# Side-chain swaps in a minibinder against a peptidoglycan transglycosylase

The target is a biosynthetic peptidoglycan transglycosylase from Roseibium.

Target sequence: MTGSPRSNASLKRPLITTALDIESVKQWIAEHGHNDHDSSITFHVSETSLPRIAIDVLLLEDRQFFKHRGFEFRSIPRGFKRYYKVGKIGGISTIEQQLVRTIRNRRERKISRKLSEISLATLINFHFSKVAILLTYLNSVYFGPHMNGVDTASLVVFGKRAIELEDRESAFISCLLPTPMPRNVAKYLRNSGPITAYEHLFDQFLDDNPWWVSSMKTRIEVLNIARTKYSGLFSQASY

Starting minibinder: MSALARKYARRAERLLAFIEEFREHFGDYFDHDPDDDDDREMRRHLLLMYEIFLDEAEYLEEEAERNA

Here is the predicted structure of the unmutated complex.
């Protein structure tokens, strides 16, 4: 019966760690830090064998992802009265910080909340590999209405899984992270089906969504420059 | 020691090494009593982060012992 004493029970966590919701964040990463169960493709993504889409996301969002442990020390003022405001502590958010924010579904606006985000982002590096964290991020983040996760976005836009994207298509999808697809564009794709060339969307929606079109073109150009400038930074997988 | 106990012990060791690096990097906040309110608030937050990291390291050590 139920007679096993403490050997079967989880240890109780200290109140500080429990208040951070670390166990729910760990559970989410454990559930989403690998390929979707519906995917029959099992491949070994590692920091020496990354798909193009993962490299593009890293180039855009966190080029030091494999070197830091959830934040860079320099992003917290070391001594004193460096300029800082709510939302500026921590500098540019790492992928871990973005993931914690996504899982917790809230924006950190106070210094204590931002430091809580950084603490969780740090701790997950001691529970999971960088690859598991990266895969969870790619499977969780918002690309536009009804497009959570990189495979969903890739299927909606191009009718392909993210690993199958051509370099031009990967550039488009990854740039949706900072500039998510507008609702009317997403609705058009759901009704009309996948496309072969994303320039068609820019031509079609230039009048209705000029800022989105302009921002996307700019972000793709920035990514193309980063691809060249940092061409040796990440190792691309052969598929 | 079991494979699970070794996993927890390795994680604890890595976290403890990081905690030492964190403490050293922010040593001015830990080792000095600042006289500015903003610096005192930052010190309070860094001390909280330090306690959070120590609590997790203790958890990992306890898990390693439980699975030994």

All structures and binding effects described here are computed, not measured.

## Step 1: R14N and Y59R

R14N with Y59R improves predicted binding, and the pair becomes the incumbent, the design that subsequent swaps build on. On the binder's first helix, Asn14 keeps the old arginine's contact with target Phe126. On the second, Tyr59 lies against target Arg13, whereas Arg59 hydrogen-bonds to target Thr17. The pose also shifts, so the gain cannot be assigned to that bond or to either swap.

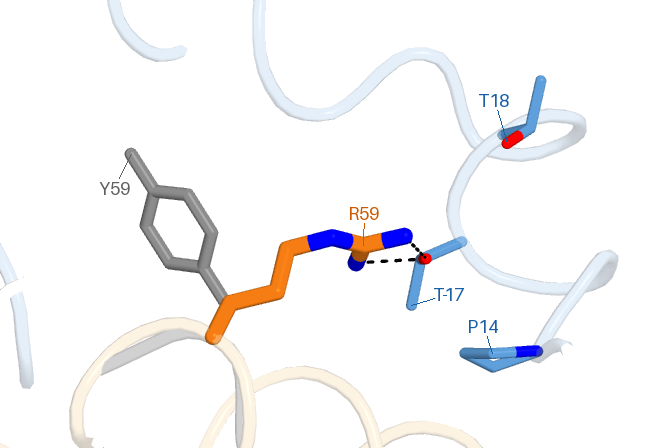
Y59R near target Pro14, Thr17 and Thr18, with the old side chain in gray overlaid on the new pose, the new one in orange and target residues in blue. In every panel, a dashed line is a polar contact in that particular model; the text follows the consensus of the predictions, so the two can differ.

## Step 2: L48I and M49L

L48I and M49L are predicted to diminish binding. On the second helix, Leu48 only grazes target Ile16, but Met49 nestles among target Phe71, Leu115 and Ile118. The variant cannot be placed reliably. Branched leucine may fit that hydrophobic patch less well than flexible methionine, though Ile48 could also be responsible.

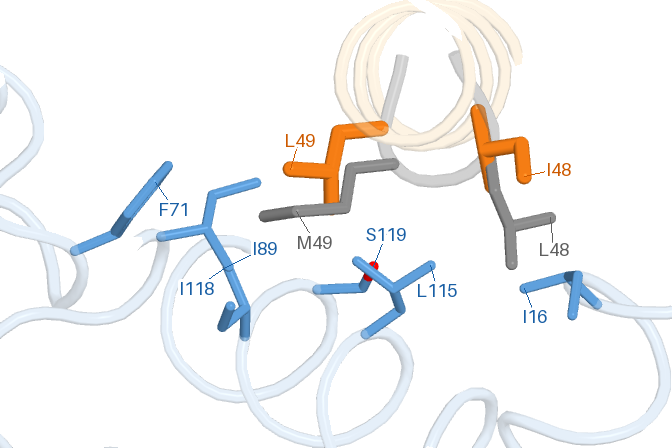
L48I and M49L with target Ile16, Phe71, Leu115 and Ile118.

## Step 3: F53W and E56Y

With F53W and E56Y, predicted binding is reduced. Trp53 retains the phenylalanine's contacts with target Ser119, Thr122 and Leu123 and adds a hydrogen bond to the Ser119 backbone. Tyr56 retains the glutamate's contacts with target Leu123 and His127 and also reaches Ile22. However, the binder shifts, and its Leu15, Ile52 and Asp55 lose contacts. Enlarging both second-helix residues may cost more elsewhere than it gains locally.

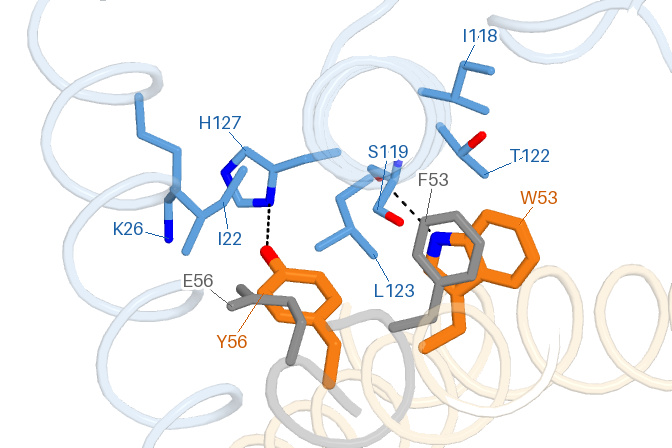
F53W and E56Y with target Ile22, Ser119, Thr122, Leu123 and His127.

## Step 4: H25Y and D39I

Combining H25Y with D39I lowers predicted binding. On the first helix, His25 hydrogen-bonds to the backbone of target Phe73 and Ile76, while Tyr25 bonds to that of Arg74 and Ile76. Binder position 39 meets target Phe80 as either residue. The pose moves, separating binder Phe22 from target Phe71, and such losses may outweigh the new contacts.

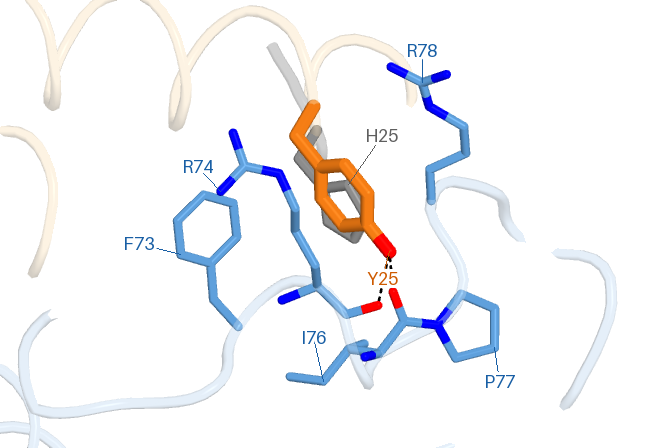
H25Y beside target Phe73, Arg74, Ile76, Pro77 and Arg78.

## Step 5: R11M and L15M

The first-helix swaps R11M and L15M reduce predicted binding. Arg11 rests on target Phe126 and His127 and hydrogen-bonds to the latter's backbone, while binder Leu15 covers target Leu123 and Phe126. Methionine cannot donate that bond, but the variant's placement is too uncertain to show what is lost.

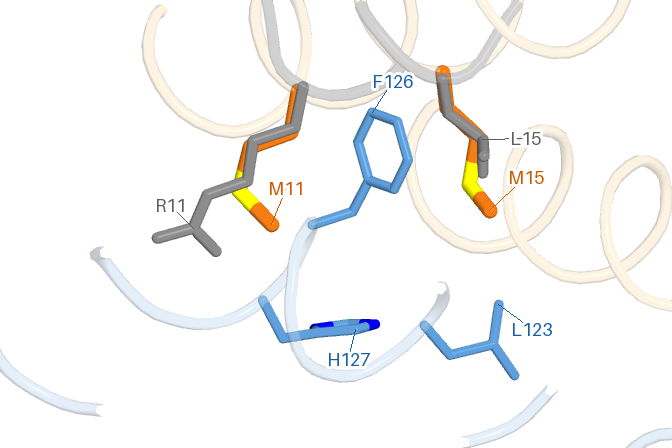
R11M and L15M with target Leu123, Phe126 and His127.

## Step 6: E41Q and L54I

After E41Q and L54I, predicted binding is essentially unchanged, so the incumbent stays. Neither original second-helix residue has a steady partner on the target. Gln41 just brushes target Tyr84 and Ile54 remains out of contact, which fits a neutral result, although hydrogen bonds to target Thr17 disappear.

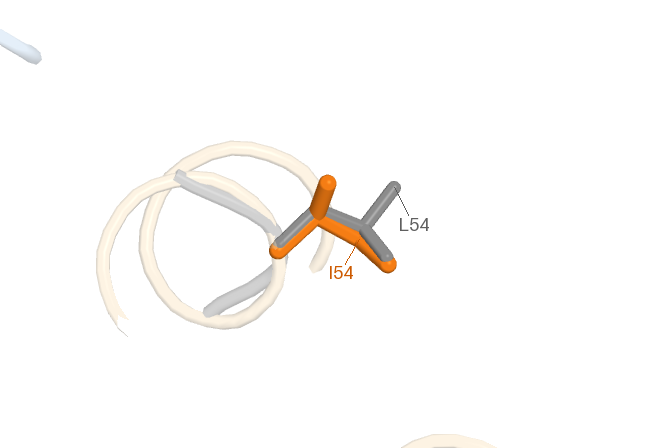
L54I, with the old binder overlaid on the new pose and no target residue near enough to draw.

## Step 7: D36M and H45W

D36M plus H45W is predicted to diminish binding sharply. Asp36 sits in the binder's loop without a lasting target contact, while His45, on the second helix, touches target Leu115. The variant has no dependable pose. Tryptophan may be too bulky here, or the loop may miss its aspartate.

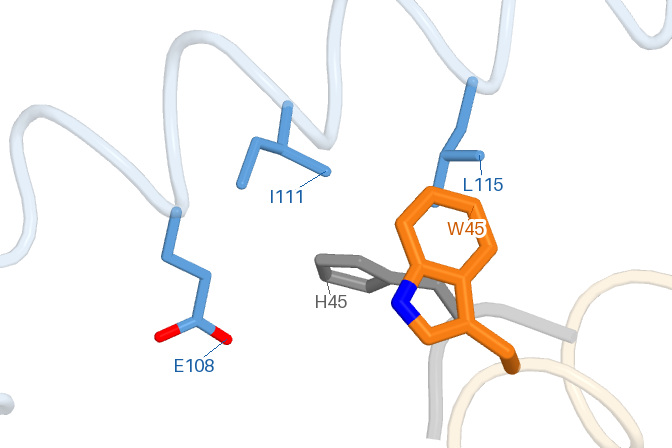
H45W overlaid on the earlier pose, near target Glu108, Ile111 and Leu115.

## Step 8: F26L and H32I

F26L and H32I together weaken predicted binding. Binder Phe26 leans on target Phe73 and Ile76, and the loop's His32 on target Phe80. In the shifted pose, neither replacement holds a contact. Flat rings may reach this aromatic surface better than branched aliphatic side chains do.

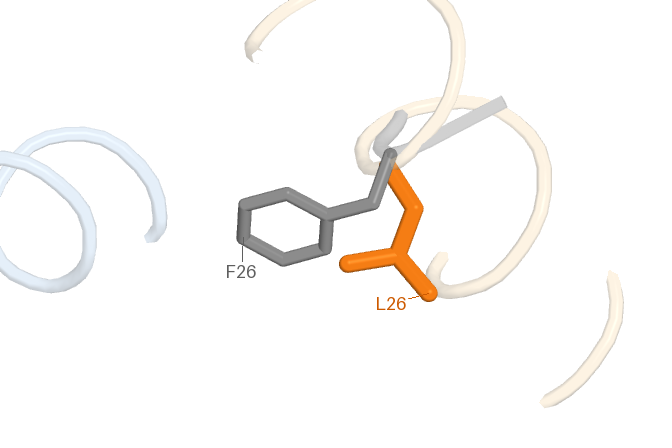
F26L, with the old binder overlaid on the new pose and no target residue within drawing range.

## Step 9: R23E and H45N

With R23E and H45N, predicted binding falls steeply. Binder Arg23 has no steady target partner, His45 meets target Leu115, and the variant cannot be positioned with confidence. Both larger and smaller replacements for His45 now accompany large losses. This suggests that histidine suits the site, though neither swap is tested alone.

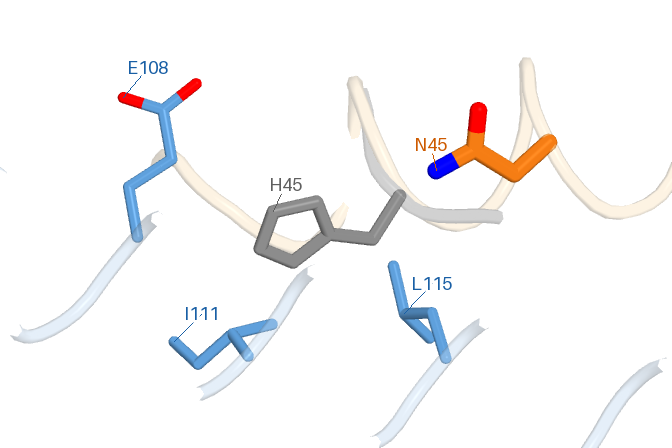
H45N overlaid on the earlier pose, near target Glu108, Ile111 and Leu115.

## Step 10: E41L and E56Y

E41L and E56Y are predicted to boost binding greatly, and both join the incumbent. Where Glu41 has no steady contact, Leu41 lies against target Tyr84. Tyr56, like the glutamate, touches target Leu123 and hydrogen-bonds to His127, but it also presses against target Ile22 and His127 itself.

Both swaps replace a charge with a side chain able to cover nonpolar surface, a plausible source of the gain. The pose adjusts too, bringing binder Phe18 onto target Phe71 and binder Phe26 onto target Pro77. E56Y also appears in step 3, so a swap from a losing pair can still belong in a winning one.

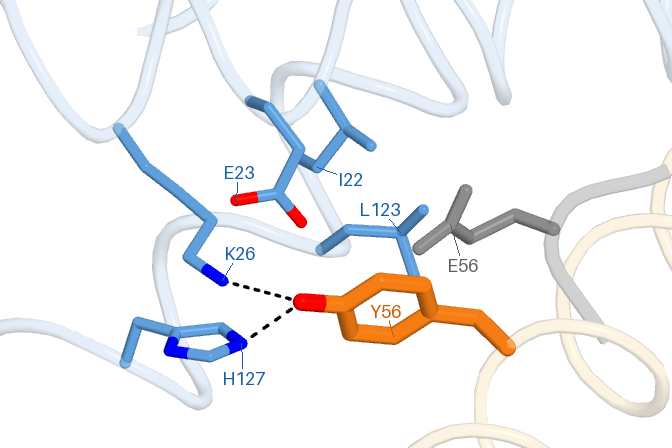
E56Y among target Ile22, Glu23, Lys26, Leu123 and His127.

## Step 11: H25A and Y29N

H25A with Y29N leaves predicted binding far below that of the new incumbent. Ala25 still touches target Phe73, but Asn29 loses the tyrosine's faint contacts with target Pro77 and Lys81. Binder Arg11, Asp38 and Met42 also lose interactions, so the two rings may help seat the binder as a whole.

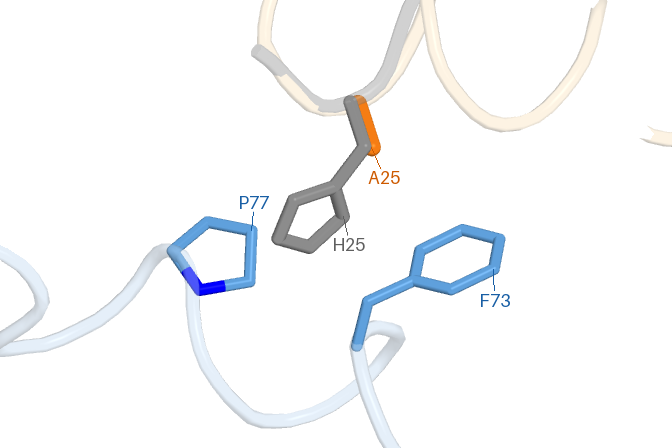
H25A near target Phe73 and Pro77, with the old binder overlaid on the new pose.

## Step 12: R11I and F30L

R11I and F30L leave predicted binding about the same and are not kept. Ile11 gives up the arginine's hydrogen bonds but still rests on target Phe126 and His127. Binder position 30 stays out of contact. Packing may therefore matter more than hydrogen bonding at position 11, and the lost bond alone is unlikely to explain step 5.

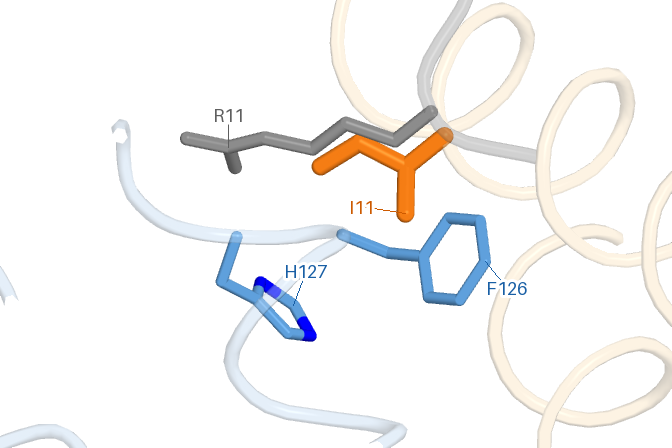
R11I beside target Phe126 and His127.

## Step 13: L15Y and E21Q

Pairing L15Y with E21Q greatly reduces predicted binding. Both positions keep their target partners: Leu123 and Phe126 for Tyr15, and Phe73 for Gln21. However, binder Arg11 and Asn14 no longer lie against target Phe126, perhaps because the larger tyrosine displaces them.

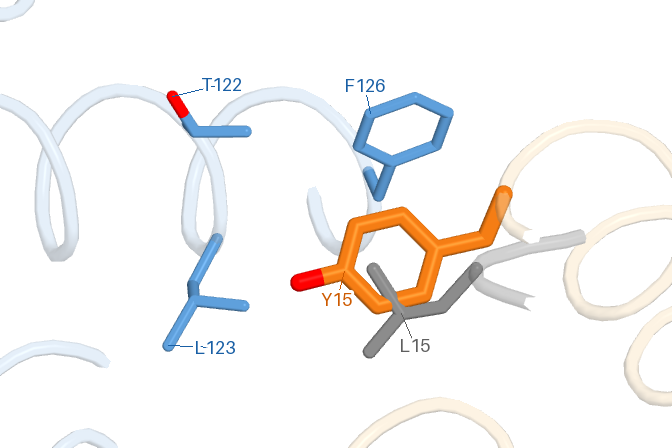
L15Y with target Thr122, Leu123 and Phe126.

## Step 14: E13R and F53W

E13R and F53W bring a large drop in predicted binding. Binder position 13 has no steady contact before or after. Trp53 keeps target Ser119 and Thr122, adds Phe71 and Leu123, and hydrogen-bonds to the Ser119 backbone. Meanwhile binder Arg11, Phe26 and Asp38 lose packing, suggesting that the bigger ring is accommodated at the wider interface's expense.

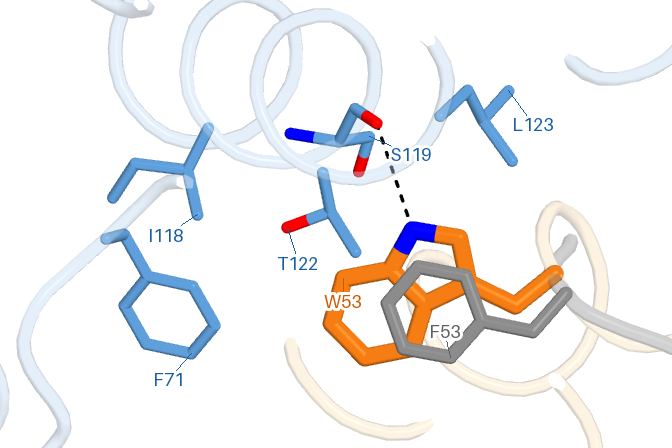
F53W with target Phe71, Ser119, Thr122 and Leu123.

## Step 15: R10E and L48I

R10E and L48I are predicted to diminish binding substantially. Neither residue at binder position 10 engages the target. Leu48 sits against target Pro14, which Ile48 scarcely reaches, and binder Leu41 parts from target Tyr84. Isoleucine branches closer to the backbone and may fit poorly, consistent with step 2, though the charge reversal could also matter.

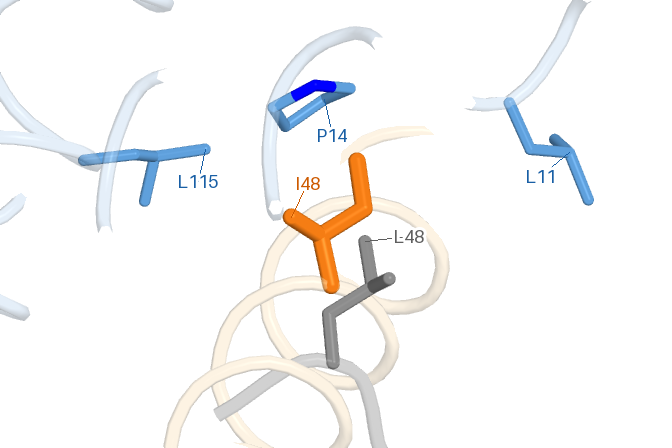
L48I near target Leu11, Pro14 and Leu115.

## Step 16: E21R and F53W

With E21R and F53W, predicted binding is strongly reduced. Arg21 preserves the contact with target Phe73, and Trp53 again adds target Leu123 and the bond to Ser119. Binder Leu15 loses target Leu123, and binder Asp39 loses its salt bridge to target Lys81. Tryptophan now accompanies losses with three different partner swaps, making it the likely cause.

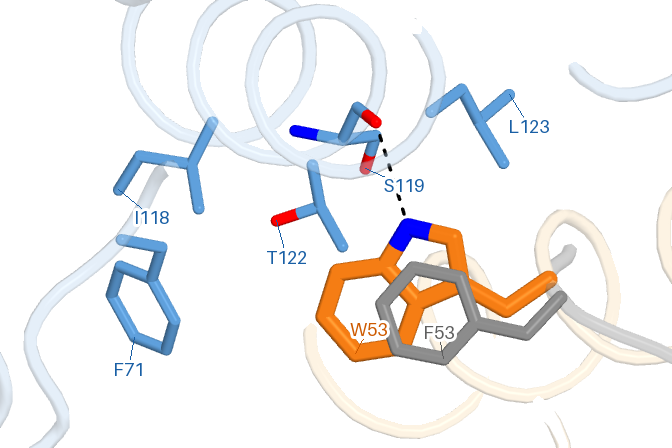
F53W beside target Ile118, Ser119, Thr122 and Leu123.

## Step 17: F53V and D55E

F53V and D55E cut predicted binding severely. Binder Phe53 lies across target Ser119 and Thr122, while Asp55 only skims target Leu15. No trustworthy pose emerges, so contacts cannot explain the loss, but valine may be too small to fill the ring's place.

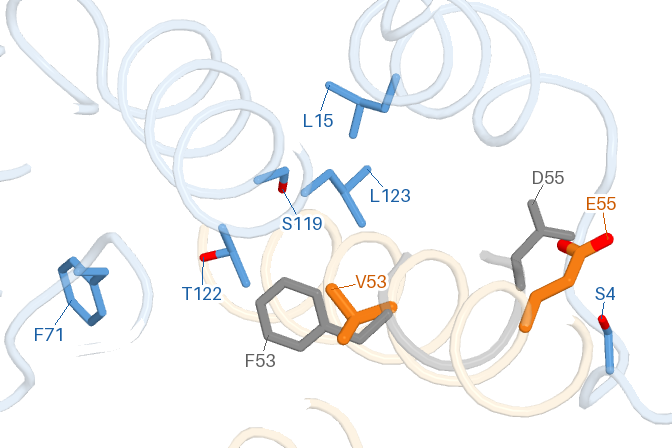
F53V and D55E with target Leu15, Phe71, Ser119, Thr122 and Leu123.

## The resulting design

The best design comes from step 10 and carries R14N, E41L, E56Y and Y59R. Its predicted binding is far better than that of the start, and its interface is modelled with confidence.

Final sequence: MSALARKYARRAENLLAFIEEFREHFGDYFDHDPDDDDDRLMRRHLLLMYEIFLDYAERLEEEAERNA

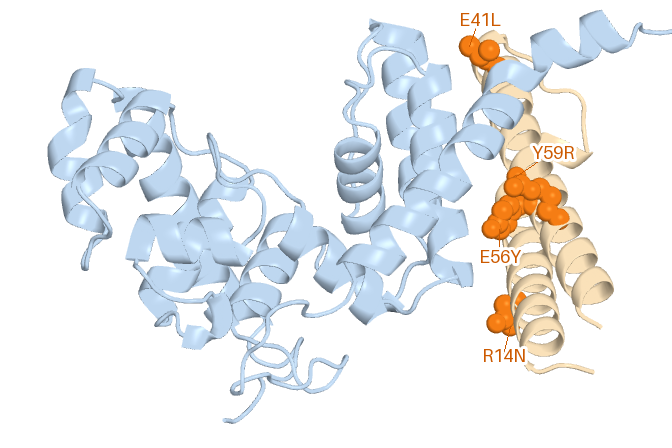
The final complex, with the target in pale blue, the binder in pale orange and side chains that differ from the start as orange spheres.

## What this target wants from a binder

The predictions favor two helices presenting closely fitted, largely hydrophobic surfaces. On the first, binder Leu15 covers target Leu123 and Phe126, while phenylalanines at 18, 22 and 26 gather around target Phe71, Phe73 and Ile76. Position 11 can be arginine or isoleucine against target Phe126 and His127.

On the second helix, the favored set includes Leu41, Met42 and His45 around target Tyr84, Leu48 and Ile52 against target Pro14, and Met49 against target Phe71 and Leu115. Phenylalanine suits position 53, and tyrosine at 56 combines packing with a hydrogen bond to target His127. Binder Asp38, Asp39 and Arg59 add salt bridges to target Lys85, Lys81 and Glu23, respectively.

Because the swaps come in pairs, individual preferences remain inferences. The predictions argue against tryptophan or valine at 53, methionine or tyrosine at 15, isoleucine at 48, replacing His25 or His45, and removing the ring at 26. They favor extra nonpolar contact where it fits, but not bulk that gains local contacts while loosening the rest of the interface.